Designing a minibinder against an FCP1 homology domain-containing protein

Target, an FCP1 homology domain-containing protein: MKILIFTEGTIIIHQSALGCDREDVDKQVKNEDPSVHDFKNYIPVNNAPDKIKAWHDQGVQIIYLTSRKKQNEVRQIENVLKKHGFPSGKLLKREGKEKYKDVAEKIMPDIIIEDDCESIGGINEVTFTHISPKKRVKIKSIPIQEFDGIDHLPNSISKLKQYSTTG

Starting binder: SMTFKEKYAKAFEKILEELAEKGLMSPEELEETRASYAKLSKLVDDDDRNSYALFLHLLRKRKARLEEEQKAQQ

Backbone model:
């Protein structure tokens, strides 16, 4: 069983998004955008490492997908995952002119976990919606609210396979 | 089809319009915010789905704080 899970915005985030430091929030908005390269301050969303570890310990292959394309930045995201105890798995990026859907179609995971893109159009903008219809029927989509993490998802793989976001 | 950069730019301008309409930022502060967004767009890929979302999330948090401060002074 394979799970493809997006990293930034889904299971890790720059600490400024949590509102832990009011001055950092003001700096991010008013000044430069140091969060783009401030990898040391990327942290798990809630208990994401423990959640993914529960799935991994049940025999699930975890595959990560970053939004970054530059190899040095991808390596930094891998370091964040290792530092915070995320279980081992391949970290993928888009290559060349690939879209996120192209990566997903090459992998053909059983489950895709990604943020719901609510800030720009919701479900119509998620990677799953852009996968070809014939391939999409073989994949379970689990969108999460931007920045809310995955703690609400079941630990059990059998329950995760049956998980419904809308009913 | 539109890139994430383009889609987020539309959402960004709506937030700026609200900030101006409610008197929460001066014209100078609005231009500084636009300049910050422009710098972000030079550092990331046009289809980087997280960096734009994070910036808007932080801007929305700042807007909410400014709204609370405005209420507290009424």
């Amino acid at each position: 069983m394979k799970i493809l899970i997006f990293t930034e915005g889904t299971i890790i985030i720059h600490q400024s998004a949590l509102g832990c430091d009011r001055e950092d929030v003001d700096k991010q908005v008013k000044n430069e955008d140091p969060s783009v390269h401030d990898f040391k301050n990327y942290i798990p969303v809630n208990n994401a490492p423990d959640k993914i570890k529960a799935w991994h310990d049940q025999g699930v292959q975890i595959i990560y997908l970053t939004s970054r394309k530059k190899q040095n930045e991808v390596r930094q995201i891998e370091n964040v995952l290792k530092k915070h105890g995320f279980p081992s798995g391949k970290l993928l990026k888009r290559e060349g002119k690939e879209k996120y859907k192209d990566v997903a179609e090459k992998i053909m995971p059983d489950i895709i976990i990604e943020d719901d893109c609510e800030s720009i159009g919701g479900i119509n903008e998620v990677t799953f919606t852009h996968i070809s219809p014939k391939k999409r029927v073989k994949i379970k989509s689990i969108p999460i609210q931007e920045f809310d993490g995955i703690d609400h998802l079941p630990n059990s793989i059998s329950k995760l396979k049956q998980y419904s976001t809308t009913g | 089809s539109m890139t994430f950069k383009e889609k987020y730019a539309k959402a960004f301008e709506k937030i700026l319009e609200e900030l101006a309409e409610k008197g929460l930022m001066s014209p100078e502060e609005l231009e500084e915010t636009r300049a910050s967004y422009a710098k972000l767009s030079k550092l990331v890929d046009d289809d980087d789905r997280n960096s734009y979302a994070l910036f808007l999330h932080l801007l929305r948090k700042r807007k909410a704080r400014l709204e609370e401060e405005q209420k507290a002074q009424q």

All structures and binding effects described here were computed rather than measured.

Candidate 1. The binder received Leu40Ile/Asn50Met/Ala53Glu. Its Leu40 (helix 2) had grazed target Val36, while in helix 3 Asn50 had rested on target Glu8 and Ala53 had brushed target Glu146 and Phe147. The predicted verdict was neutral, so the starting design remained the incumbent, or best so far. Met50 still met target Glu8. Glu53 gained packing but approached target Asp115 and Glu146, where repulsion may have offset it.

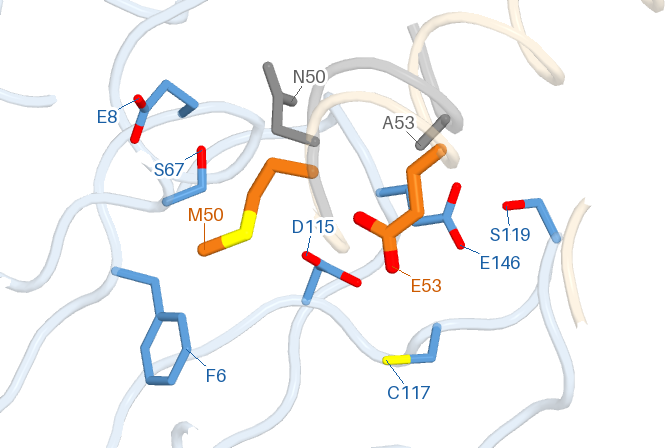
Asn50Met/Ala53Glu near target Glu8, Asp115 and Glu146, with old side chains gray, new ones orange and target residues blue. Each close-up shows one of several predicted models, with close polar atoms joined by dashes; the text counts only contacts that most of the models share.

Candidate 2. Next came Glu32Gln/Arg49Gln/Lys61Pro. Binder Glu32 (helix 2) had skimmed target Lys30. In helix 3, Arg49 had formed salt bridges with target Glu114 and Asp115 and lain against target Phe6 and Tyr100, while Lys61 had hydrogen-bonded to the target's Ala17 backbone. With these replacements, predicted affinity fell sharply, and no reliable pose emerged. Lost charge pairing and a helix-breaking proline were both plausible causes.

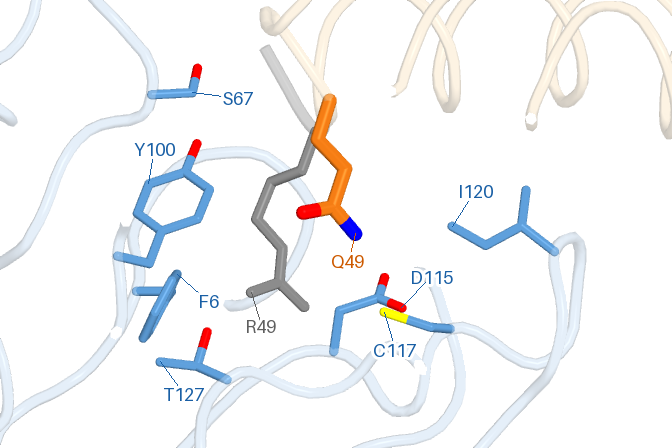
Arg49Gln with target Phe6, Tyr100 and Asp115.

Candidate 3. Lys7Arg/Tyr8Pro/Arg62Met changed two helix 1 residues that had touched target Ile120, Lys7 also pairing with target Glu125, and a helix 3 arginine paired with target Asp26. In this variant, modelled binding was far weaker than in the incumbent. Met62 lay against target Val25 and Val29, but both salt bridges disappeared, and proline may have distorted helix 1.

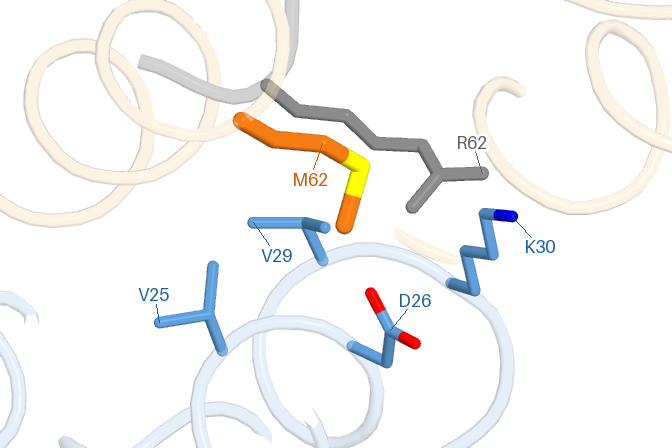
Arg62Met with target Val25, Asp26, Val29 and Lys30.

Candidate 4. Lys7His/Ala11Asn/Leu40His replaced the partner of target Glu125 and two residues in faint contact with target Ser119 and Val36. The set had a roughly neutral influence on predicted binding and was dropped. His7 hydrogen-bonded to target Glu125, while Asn11 and His40 reached the target backbone at Ser119 and Gln28, perhaps only compensating for the lost salt bridge.

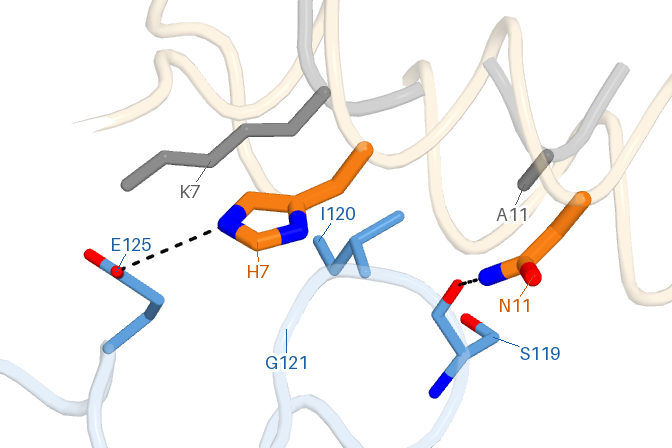
Lys7His/Ala11Asn with target Ser119, Ile120 and Glu125.

Candidate 5. In Lys7Glu/Ser36Phe/Leu54Arg, binder Lys7 had paired with target Glu125, Ser36 (helix 2) had hydrogen-bonded to the target backbone at Val29 and Lys30, and Leu54 (helix 3) had touched target Ala17. What the set did to computed binding was weaken it greatly. Without a dependable pose, charge repulsion and crowding remained guesses.

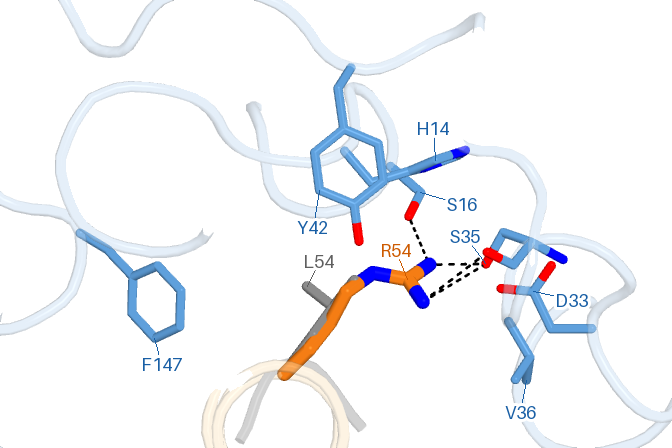
Leu54Arg with target His14, Ser35, Tyr42 and Phe147.

Candidate 6. Leu43Asn/Asp45Ser/Arg62Met altered a helix 2 contact with target Asp33, a loop salt bridge to target Arg94, and the helix 3 bridge to target Asp26. The predicted verdict was a large loss. The binder could not be placed with confidence, possibly because two charge pairs went at once.

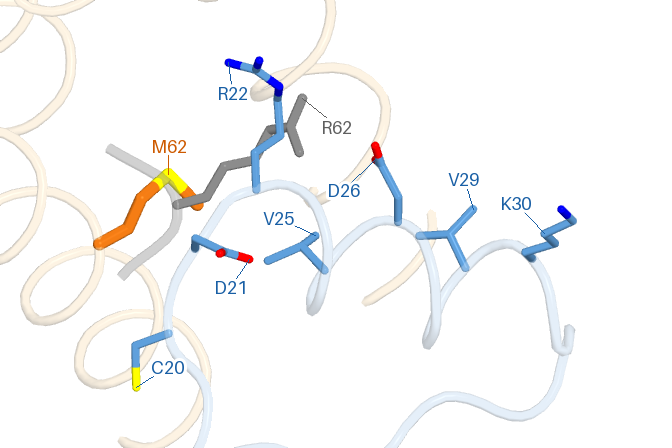
Arg62Met with target Arg22, Val25, Asp26 and Val29.

Candidate 7. Asn50Gly removed the side chain that had rested on target Glu8, early in helix 3. With this replacement, predicted affinity rose, giving a new incumbent. Gly50 only grazed target Glu8 and Ser67, while binder Leu43 gained contact with target His37 and Leu54 with target His14. The extra room may have let neighbouring residues settle differently.

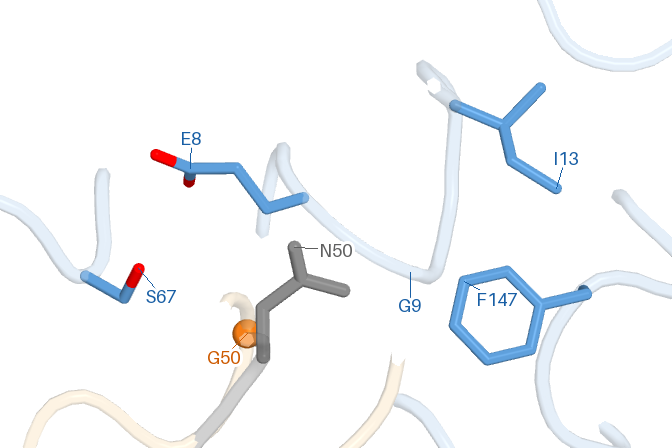
Asn50Gly with target Glu8 and Ser67.

Candidate 8. His57Phe/Leu58Lys/Arg62Leu lay along helix 3. His57 had touched target Phe147, Leu58 had met target Ser16, Ala17 and Gln28, and Arg62 had paired with target Asp26. In this variant, modelled binding was stronger, and all three replacements were kept. Phe57 covered target Ala17 and Phe147, Lys58 hydrogen-bonded to target Ser16 and Ser35, and Leu62 nestled against target Val25 and Val29. A better match of polar and nonpolar surfaces probably helped, though no single replacement could be credited.

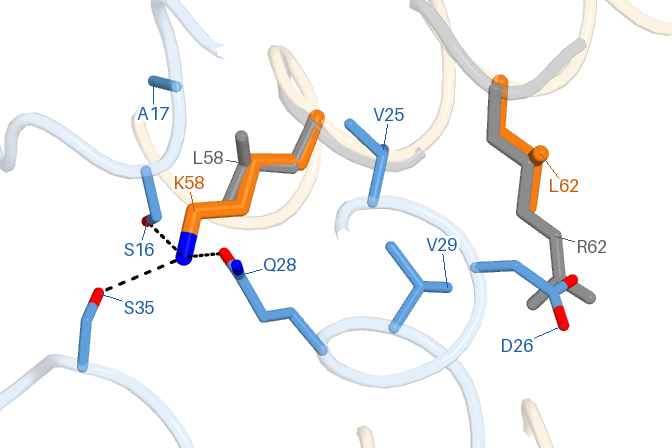
Leu58Lys/Arg62Leu with target Ser16, Val25, Val29 and Ser35.

Candidate 9. Asp47Val changed a loop residue that had made a salt bridge to target Lys99 and a backbone hydrogen bond to target Tyr100. The replacement strongly disfavored predicted binding. Val47 made neither interaction and merely brushed target Arg94, suggesting that this basic patch preferred an acidic partner.

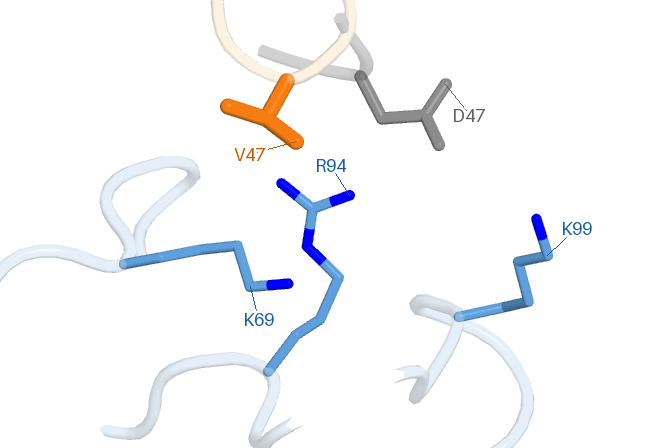
Asp47Val with target Lys69, Arg94 and Lys99.

Candidate 10. In Ser36Gln/Leu56Gln/Glu69Leu, binder Ser36 had hydrogen-bonded to the target's Val29 backbone. In helix 3, Leu56 had skimmed target Ser119 and Glu69 had paired with target Arg22. What the set did to computed binding was weaken it severely. All three new side chains made only glancing contact, so the lost polar interactions probably went uncompensated.

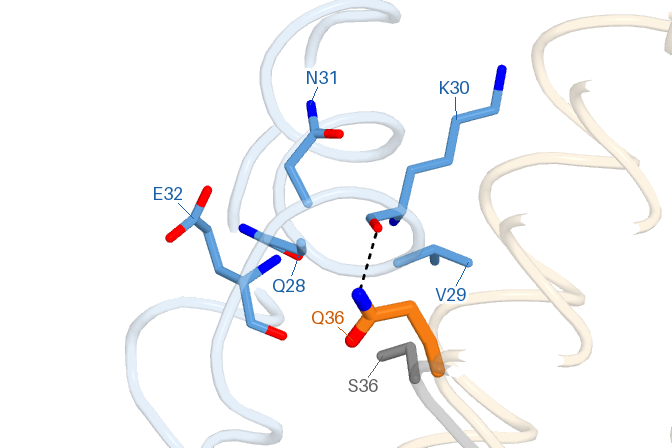
Ser36Gln with target Val29, Lys30 and Asn31.

Candidate 11. Leu54Arg, now alone, replaced a leucine lying against target Phe147. The predicted verdict was a large loss. Arg54 hydrogen-bonded to target Ser35 and Tyr42, yet the binder's loop lost contacts with target Val36, Ser67 and Lys69. Accommodating a long, charged side chain apparently cost more than its hydrogen bonds returned.

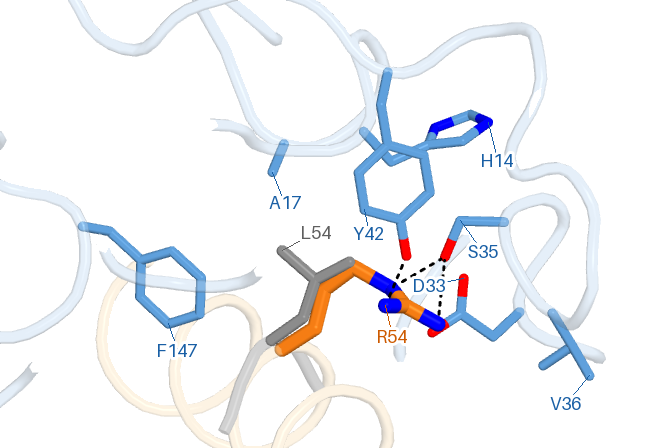
Leu54Arg with target Ser35, Tyr42 and Phe147.

Candidate 12. Val44Lys changed a loop residue that had leaned on target Val36. With it, predicted affinity fell steeply. Lys44 found no stable partner and the binder shifted, losing contacts that included Phe4 with target Tyr100. The compact valine may have helped position the loop.

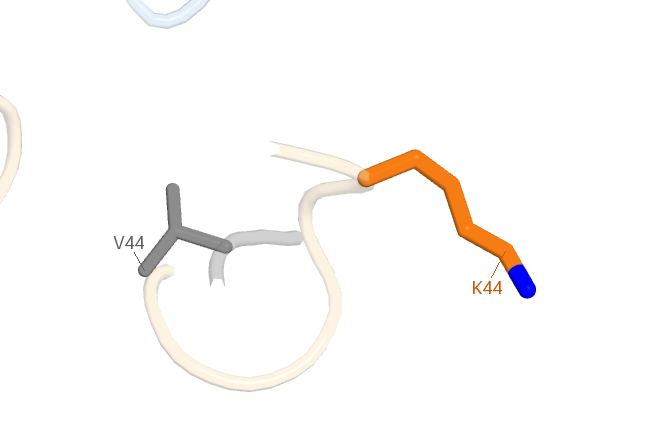
Val44Lys, with the old binder laid onto the new pose and no target residue near enough to draw.

Candidate 13. Leu43Ile/Arg49Ile/Phe57Val altered the residues meeting, respectively, target Val36, the target's acidic Glu114 and Asp115, and target Ala17 and Phe147. In this variant, modelled binding was much weaker than in the incumbent. Ile43 kept its partner, but Ile49 retained only target Tyr100 and Val57 only target Phe147. Losing the arginine's polar network was the likeliest cause, although it was not tested alone.

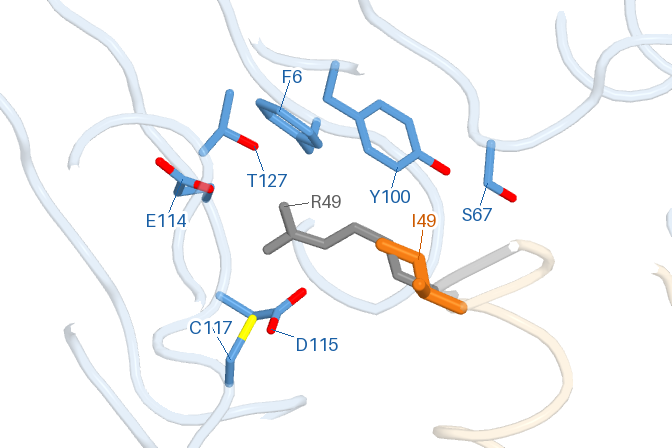
Arg49Ile with target Tyr100, Glu114 and Asp115.

Candidate 14. In Lys39Arg/Leu56Phe/Arg65Ala, binder Lys39 (helix 2) had lacked a steady partner and Leu56 had grazed target Ser119. Arg65 (helix 3) had hydrogen-bonded to the target backbone at Cys20 and Asp21, beside target Arg22. The set favored predicted binding and joined the incumbent. Arg39 reached the target's Asn31 backbone, Phe56 rested on target Ser119, and Ala65 still touched target Arg22. Fuller contact and less crowding of positive charge may both have contributed.

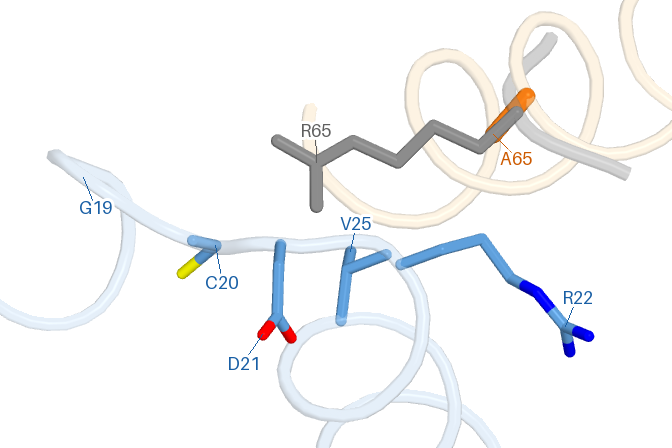
Arg65Ala with target Cys20, Asp21 and Arg22.

Candidate 15. Lys58Trp replaced a lysine that by then hydrogen-bonded to target Ser16 and Gln28 and paired with target Asp33. What it did to computed binding was weaken it. Trp58 spread across target Ala17, Cys20 and Val25 and hydrogen-bonded to target Ser35, but this seemingly could not repay the lost salt bridge.

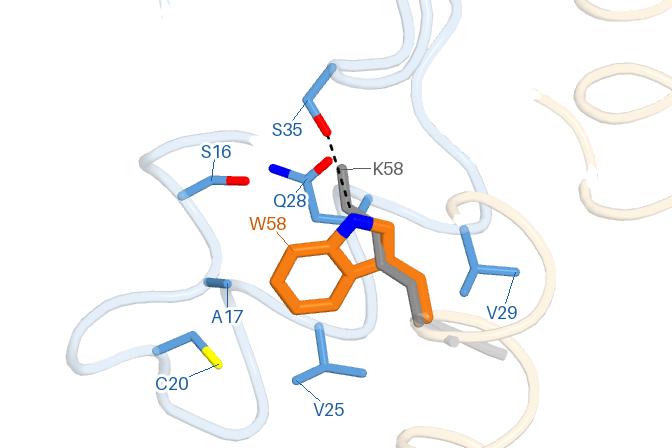
Lys58Trp with target Ser16, Cys20, Gln28 and Ser35.

Candidate 16. Asp47Val/Asp48Gln/Ala65Gly changed two loop acids paired with target Lys99 and Arg68, and the alanine against target Arg22. The predicted verdict was a large loss. Val47 touched target Arg94 and kept its backbone bond to target Tyr100, but both salt bridges vanished and Gly65 made little contact. As in candidate 9, the loop's charge appeared to matter.

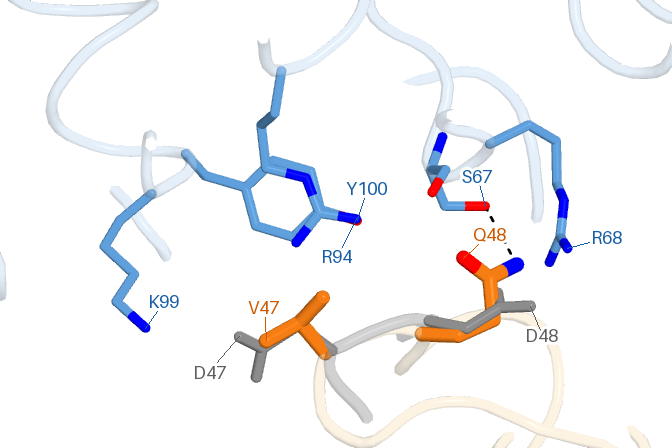
Asp47Val/Asp48Gln with target Arg68, Arg94 and Lys99.

Candidate 17. In Leu43Ile/Ala53Pro/Arg60Lys, binder Leu43 had met target Val36 and His37, Ala53 had touched target Phe147, and Arg60 (helix 3) had engaged target Ser119 and Glu146. With these replacements, predicted affinity fell. Packing largely survived, but Lys60 lacked the salt bridge to target Glu146, and Pro53 may have strained helix 3.

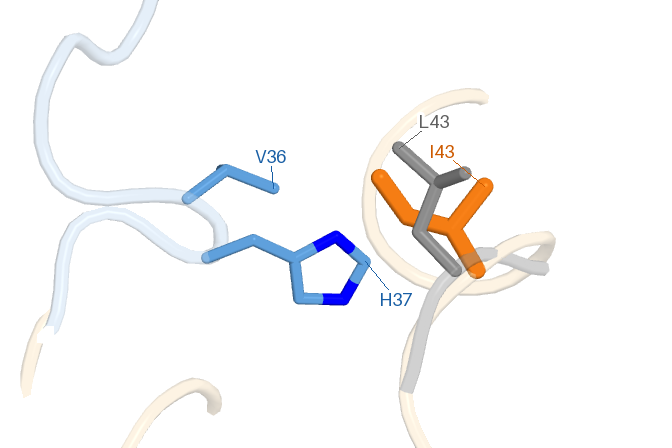
Leu43Ile with target Val36 and His37.

The best design was candidate 14, carrying Lys39Arg/Asn50Gly/Leu56Phe/His57Phe/Leu58Lys/Arg62Leu/Arg65Ala. It was predicted to bind far better than the start, with a confidently modelled interface.

Final binder: SMTFKEKYAKAFEKILEELAEKGLMSPEELEETRASYARLSKLVDDDDRGSYALFFFKLRKLKAALEEEQKAQQ

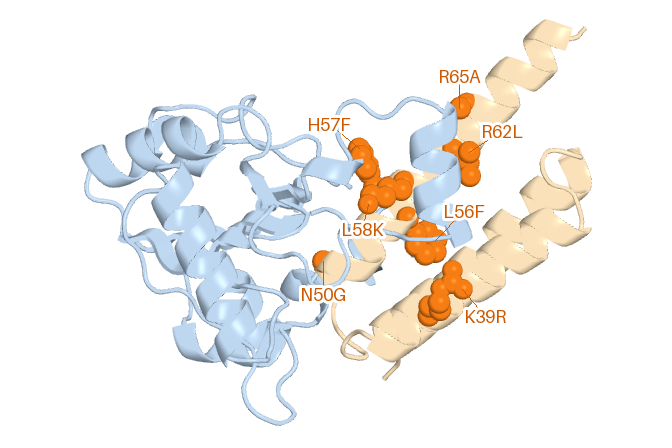
The final complex, with the target pale blue, the binder pale orange and side chains that differ from the start as orange spheres.

The predictions favored an interface carried by binder helix 3 and the preceding loop. Acids at binder positions 45, 47 and 48 faced target Arg94, Lys99 and Arg68, while Arg49 engaged target Glu114 and Asp115. Single replacements supported valine at binder position 44, aspartate at 47, glycine at 50, leucine at 54 and lysine at 58. Support for arginine at 39, phenylalanine at 56 and 57, leucine at 62 and alanine at 65 came only from combinations.

The predictions disfavored stripping the loop's acids and placing positive charge at binder positions 44 or 54. Every set that removed Arg49 or put proline in a helix also fared worse. Added hydrogen bonds or bulk did not by themselves ensure stronger predicted binding.